Side-chain edits in a minibinder directed at a PilZ domain protein

The site on this PilZ domain protein from Paenibacillus poses a problem of mixed chemistry. Aromatic and aliphatic side chains lie among arginines, histidines and other polar groups, across both helices and loops. A binder has to cover nonpolar surface while leaving the polar groups either paired or exposed to water.

Target sequence: MNIGEGDDADFAYLRHLQTEREKNQHRHFFRVALEIELKLQPKPADRAAGKDEPLVLTTLDISGGGLSFLCPDPLEPSKEVQGSVYLRTNIHQKHIPFTGKIISCTRHTDQKYRIALKFVEIKDTFRSDIIRFCLYKQTEMRNKFKNYPI

Starting minibinder, 93 residues: SLDDHLRELDRIERELDSIPSEFTGGEEYSARQLREHVRYARSQVEAAKRRRAAGEPPAAAAGNEVSAEGIPQLIKAIQEMVREAKAQARPVQ

Folding the sequences together gives this model.
């Protein structure tokens, strides 16, 4: 409560800065509802138990700043994960590695959690690749509808 | 600034004028699609200007809206696509 009043103010200020960064990252990028192959590396505890295979999942949406997905297991907010998404178009077939931070995890159904993460480590060229993919898919969906045969 | 972004999009659109209108580099790089991307980016800049003038909160990251802070990376991605298309469409071939 009043313990280390200067320390409390420092923690509150640092938490404020972190919250503002997270809000800013969330607000920078448009999202497209896309089902893309997502792989997450196993947690350290799972690796210690001999569970080495990555989780293979599918996104609900993706942007240049992060993604969301359904997962049978909960993931704790604020934890970091390493993973990749597989972008596939006629001219792009590329695995995009990233480090993400879990920003939300809510029960979606009895068996699944809806999880959102933001990218905290991703090369600028890979972020640009995701943005280009989102633009392509947004246009592709619009053009298929527009050009639907009669 | 948002006005600077509009000027950058004007420059990109002028670069597009040097690309043949029937050019395709696959479905991602047709001249028509690149113009659509420029129009989309312009609409996002204009929407951000309207939100700022109205005092509305920045666009949420969800959906198709791009905040004023995300516009530079959107424009950078479009500029890269246009430059790639120009290189593929060069008449010296």
């Amino acid at each position: 409560m009043n313990i280390g009043e200067g320390d409390d103010a420092d923690f509150a200020y640092l938490r404020h800065l972190q919250t503002e960064r997270e809000k800013n990252q969330h607000r920078h990028f448009f999202r497209v509802a896309l089902e893309i192959e997502l792989k997450l590396q196993p947690k350290p505890a799972d690796r210690a138990a001999g569970k080495d295979e990555p989780l293979v999942l599918t996104t609900l949406d993706i942007s240049g700043g992060g993604l969301s997905f359904l997962c049978p297991d909960p993931l704790e907010p604020s934890k970091e994960v390493q993973g990749s998404v597989y972008l596939r178009t006629n001219i792009h077939q590329k695995h995009i590695p990233f480090t993400g931070k879990i920003i939300s995890c809510t029960r979606h159904t009895d068996q699944k959690y809806r999880i959102a993460l933001k990218f905290v480590e991703i090369k600028d060229t890979f972020r640009s690749d995701i943005i280009r993919f989102c633009l392509y898919k947004q246009t592709e969906m619009r053009n298929k509808f527009k050009n639907y045969p009669i | 600034s948002l006005d600077d972004h509009l000027r950058e999009l004007d420059r990109i659109e002028r670069e597009l004028d040097s690309i043949p209108s029937e050019f395709t580099g696959g479905e991602e790089y047709s001249a028509r699609q690149l113009r659509e991307h420029v129009r989309y980016a312009r609409s996002q800049v204009e929407a951000a200007k309207r939100r700022r003038a109205a005092g509305e909160p920045p666009a949420a990251a969800a959906g198709n809206e791009v905040s004023a802070e995300g516009i530079p990376q959107l424009i950078k991605a479009i500029q890269e696509m246009v430059r790639e298309a120009k290189a593929q469409a060069r008449p010296v071939q």

Every structure and every effect on binding described here comes from computational prediction, and none is measured. Each variant is made from, and compared with, the best design so far, called the baseline.

1. E28R reverses the charge of a binder loop glutamate that hydrogen-bonds to target His92 and rests against target Tyr136. The variant ranks worse and is dropped. It cannot be placed reliably on the target, so its contacts are unknown, but loss of the acceptor facing His92 is a plausible cause.

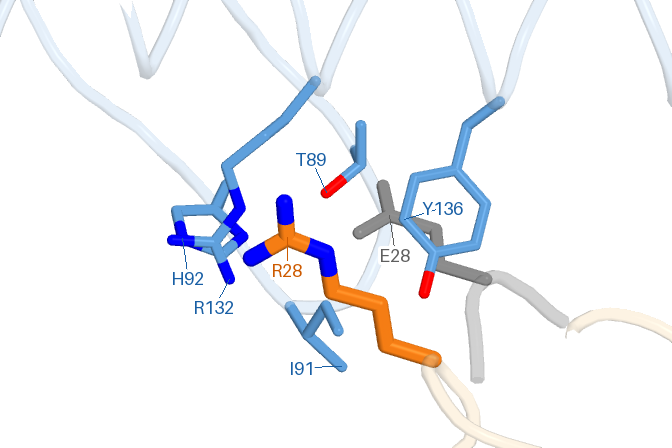
E28R near target His92, Arg132 and Tyr136, with the old side chain in gray, the new one in orange and target residues in blue. The close-ups each come from a single predicted structure, whose polar contacts are dashed; the discussion ignores those that don't recur across predictions.

2. H37Y replaces a histidine in binder helix 2 that lies against target Leu135 and hydrogen-bonds to target Thr139. The edit is predicted to be helpful and enters the baseline. Tyr37 keeps the Leu135 contact without the hydrogen bond. Elsewhere, binder Ser67 gains a main-chain hydrogen bond with target His28, and binder Gln33 leaves Thr139. The larger ring may cover this part of the target helix more effectively.

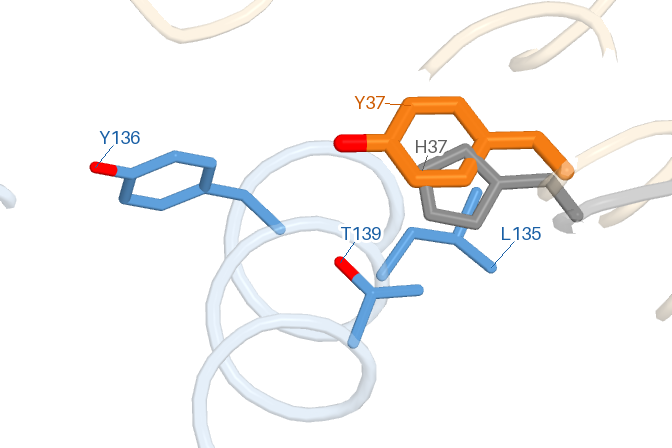
H37Y beside target Leu135, Tyr136 and Thr139.

3. Q33V, E65G and V66D are made together. Binder Gln33, in helix 2, grazes target Tyr136. In the loop before helix 3, binder Glu65 brushes target Phe29 and Phe30, while binder Val66 sits against Phe30. This variant ranks far lower, leaving the baseline unchanged. No dependable binding arrangement emerges. A charge beside Phe30 or a more flexible loop could be responsible, but the edits cannot be separated.

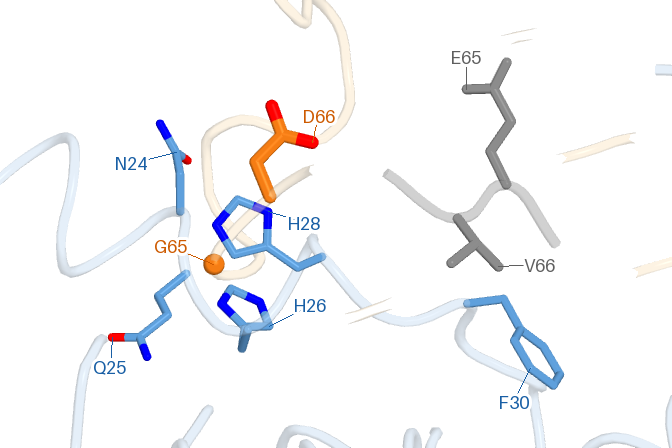
V66D and E65G near target His28 and Phe30, with the variant overlaid on the earlier design's pose.

4. Q73F changes a glutamine in binder helix 3 that contacts target Phe29 and Arg127. It ranks higher and becomes the baseline. Phe73 has the same partners, so the gain probably reflects better packing, since an aromatic ring suits both another ring and the long, flat-ended arginine side chain.

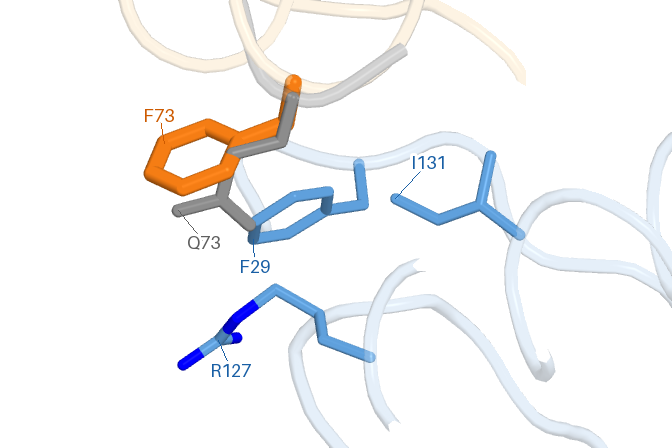
Q73F with target Phe29, Arg127 and Ile131.

5. N64F puts a ring in place of a binder loop asparagine that only skims target Phe30 and Arg31. The edit is predicted to be harmful and is not kept. Phe64 settles against target Gln138, while binder Tyr40 loses Phe30 and Gln138 and binder Tyr37 loses target Tyr136. The new ring appears to compete for surface that helix 2 already covers.

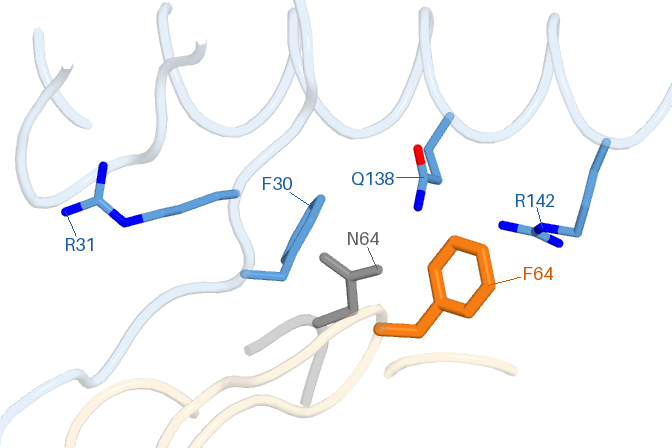
N64F among target Phe30, Arg31, Gln138 and Arg142.

6. E27Q and E36V each remove a negative charge. Binder Glu27, in a loop, has both packing and hydrogen bonds with target Asn90 and Tyr136, whereas binder Glu36, in helix 2, hardly reaches target Thr139 and Asn143. The pair ranks far worse and is discarded. Gln27 holds no persistent contact, Val36 only grazes Thr139, and binder Glu28 and Tyr37 come off Tyr136, although binder Ala61 and Glu65 gain contacts. The lost Glu27 interactions are the likelier cause, but neither edit is tested alone.

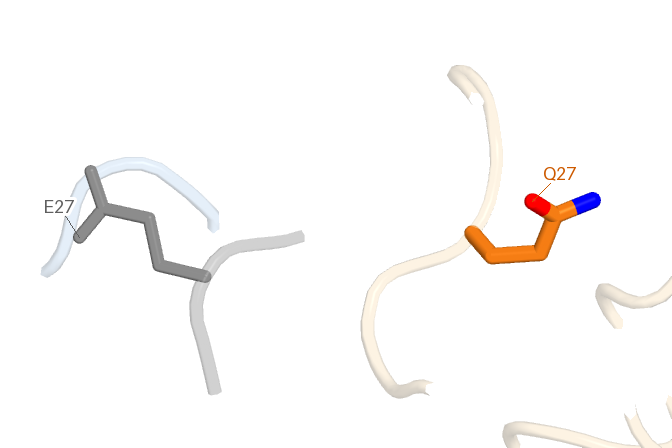
E27Q, with the old binder overlaid on the new pose and no target residue near enough to be drawn.

7. N64E, S67D and F73Q alter the binder loop before helix 3 and the helix itself. Asn64 lightly touches target Phe30 and Arg31, Ser67 hydrogen-bonds to target His28, and Phe73 lies on target Phe29 and Arg127. The combination ranks much lower, so the baseline stands. Glu64 meets target Gln138 and Arg142, Asp67 touches His28 without the hydrogen bonds, and Gln73 keeps the ring's partners. Undoing variant 4 probably explains part of the drop, and the broken hydrogen bonds may add to it.

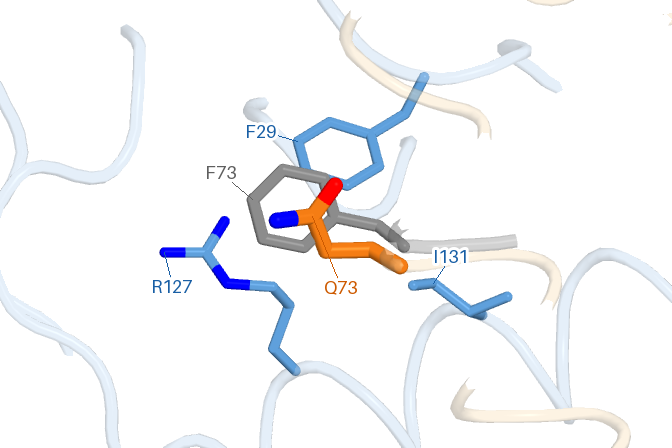
F73Q with target Phe29, Arg127 and Ile131.

8. E36Q, R39D and V66A are combined. In binder helix 2, Glu36 is marginally in contact with target Thr139 and Asn143, and Arg39 has no lasting target partner, while binder Val66 rests on target Phe30. The variant ranks better, and all three edits are carried forward. Gln36 lies against Thr139 and hydrogen-bonds to Asn143, Asp39 stays unengaged, and Ala66 just brushes target His28 and Phe30. No single edit can be credited, but close packing at position 66 appears dispensable.

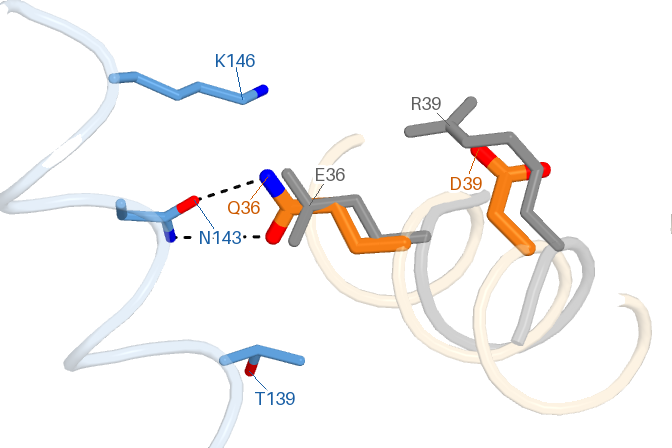
E36Q and R39D, shown with target Thr139, Asn143 and Lys146.

9. Q36E and L74I restore glutamate where binder Gln36 engages target Thr139 and Asn143, and reshape a helix 3 leucine that contacts target Leu135. Together they are predicted to be helpful and form the new baseline. Glu36 returns to marginal contact, while Ile74 reaches target Phe30 as well as Leu135. Binder Glu27 gains contacts with target Thr89 and Tyr136, though binder Ile78 leaves Leu135. Isoleucine's branching may fit the nonpolar patch better, and the Asn143 hydrogen bond seems inessential.

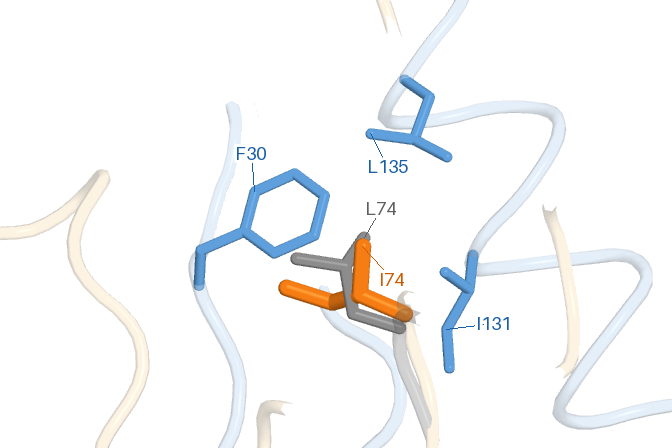
L74I beside target Phe30, Ile131 and Leu135.

10. Y40F removes the hydroxyl from a binder helix 2 tyrosine lying on target Phe30, Leu135 and Gln138, and E69N shortens a helix 3 residue that contacts target His28. The pair is predicted to be harmless, ranking about level with the baseline, which is retained. Phe40 keeps the same partners, suggesting that the ring matters more than the hydroxyl. Asn69 disengages and binder Ser67 loses a hydrogen bond to His28, perhaps offset by new backbone hydrogen bonds from binder Gly63 and Asn64 to target Arg31.

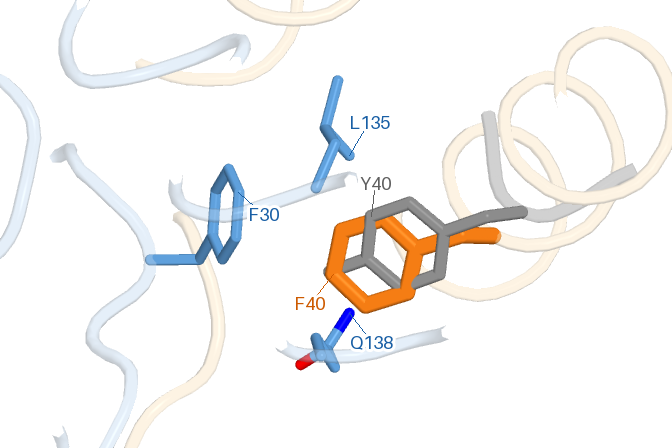
Y40F with target Phe30, Leu135 and Gln138.

11. Y29M and Y37L replace two binder tyrosines. Tyr29, in a loop, scarcely meets target Arg132, whereas Tyr37 now spans target Leu135, Tyr136 and Thr139. The variant ranks far lower and is set aside. Leu37 keeps Leu135 and Thr139 but misses Tyr136. Met29 moves onto that residue, and binder Glu27 loses its hold on it. Either edit could be disturbing the arrangement around Tyr136.

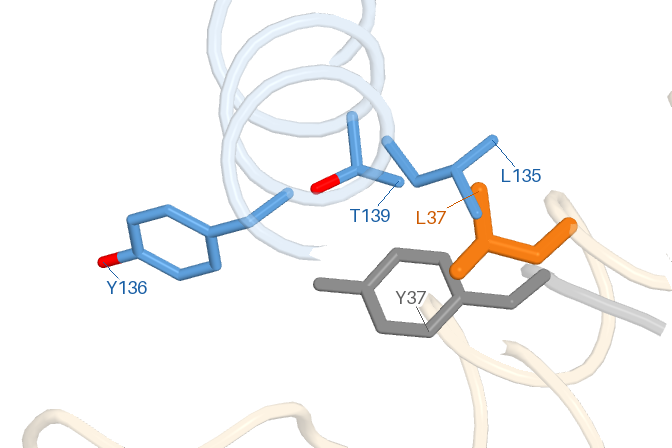
Y37L beside target Leu135, Tyr136 and Thr139.

12. A60L, A61M and E84R enlarge two binder loop alanines, which graze target Arg27 and Arg31 respectively, and reverse the charge of a helix 3 glutamate salt-bridged to target Arg132. The set is predicted to be very harmful and is rejected. Neither enlarged side chain finds a stable partner. Arg84 sits close to Arg132, and binder Glu80 loses its hydrogen bond to target Ser128. Repulsion in place of attraction is the simplest explanation, though the loop edits may contribute.

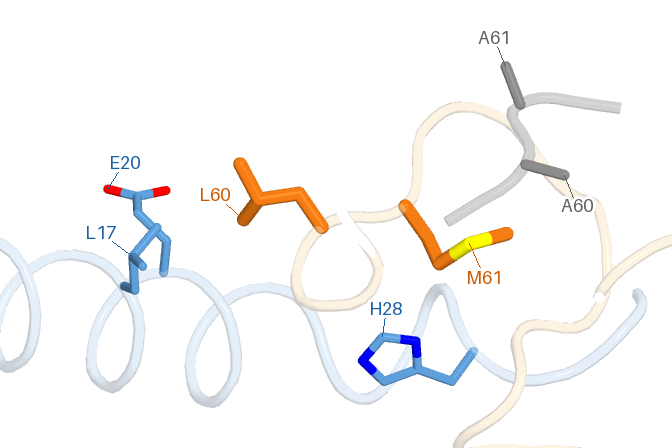
A60L and A61M with target Leu17, Glu20 and His28, the old binder being overlaid on the new pose.

13. Y40D substitutes a short acid for the binder ring covering target Phe30, Leu135 and Gln138. It ranks worse, and tyrosine stays. Asp40 forms a salt bridge with target Arg142 but gives up the ring's packing. The ion pair apparently does not repay the loss of nonpolar coverage.

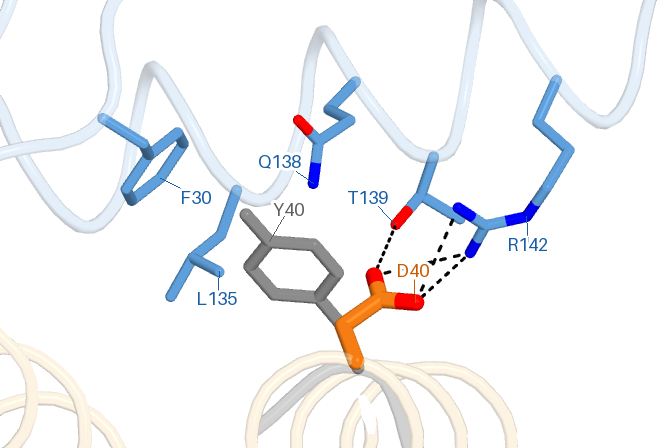
Y40D among target Phe30, Leu135, Gln138 and Arg142.

14. G63E adds a side chain to a binder loop glycine whose main chain hydrogen-bonds to that of target Arg31. The variant ranks far worse and is not adopted. The binder shifts, with Glu63 contacting target Ile103 and Ala116, hydrogen-bonding to target Ser104 and pairing with target Arg114. Binder Glu28 loses its bond to target His92, and binder Ser67 its backbone bond to target His28. Glycine's small size or backbone freedom probably permits the original fit.

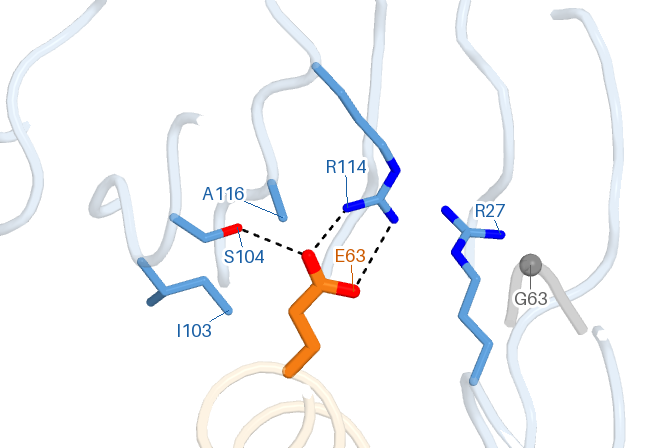
G63E near target Ile103, Ser104, Arg114 and Ala116, with the old binder overlaid on the new pose.

15. E65N and I74W change a binder loop residue at the fringe of target Phe29 and Phe30, and the isoleucine seated against target Phe30 and Leu135. The pair ranks much lower and is dropped. The prediction yields no trustworthy placement, so contacts cannot explain the result. Tryptophan may be too bulky here, although its effect is not isolated.

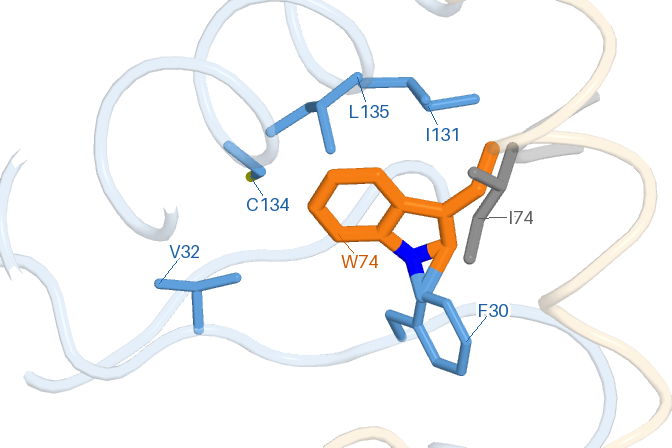
I74W with target Phe30, Val32, Ile131, Cys134 and Leu135.

The best design overall is variant 9, which carries H37Y, R39D, V66A, Q73F and L74I. It ranks far better than the starting design, and its interface is predicted with confidence.

Final sequence: SLDDHLRELDRIERELDSIPSEFTGGEEYSARQLREYVDYARSQVEAAKRRRAAGEPPAAAAGNEASAEGIPFIIKAIQEMVREAKAQARPVQ

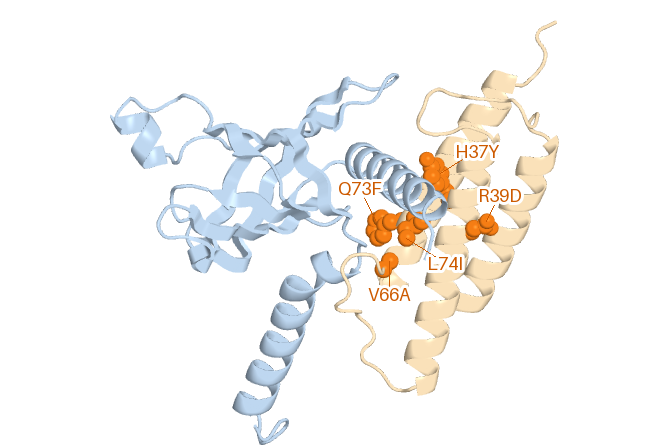
The final complex, with the target in pale blue, the binder in pale orange and side chains that differ from the start as orange spheres.

The predictions favor a nonpolar center with aromatic rings at binder positions 37, 40 and 73. Tyr37 covers target Leu135, Tyr136 and Thr139, Tyr40 covers target Phe30, Leu135 and Gln138, and Phe73 meets target Phe29 and Arg127. Single edits support each of these choices, and phenylalanine also appears acceptable at position 40. A medium-sized branched residue suits position 74, while binder Ala77 and Met81, which are never varied, rest on target Ile131 and Arg132 respectively.

Around this center, the favored designs keep matched polar partners. Binder Glu27 bonds to target Asn90 and Tyr136, binder Glu28 to target His92, binder Glu80 to target Ser128, and binder Glu84 to target Arg132. Small binder residues, Gly63 and Ser67, pair their backbones with target Arg31 and His28. The predictions disfavor arginine at binder position 28, aspartate at 40, glutamate at 63 and phenylalanine at 64. Combined edits also suggest avoiding a positive charge at 84, tryptophan at 74 and loss of the acid at 27. Even a new salt bridge is not expected to help when it displaces the central packing or the backbone pairing.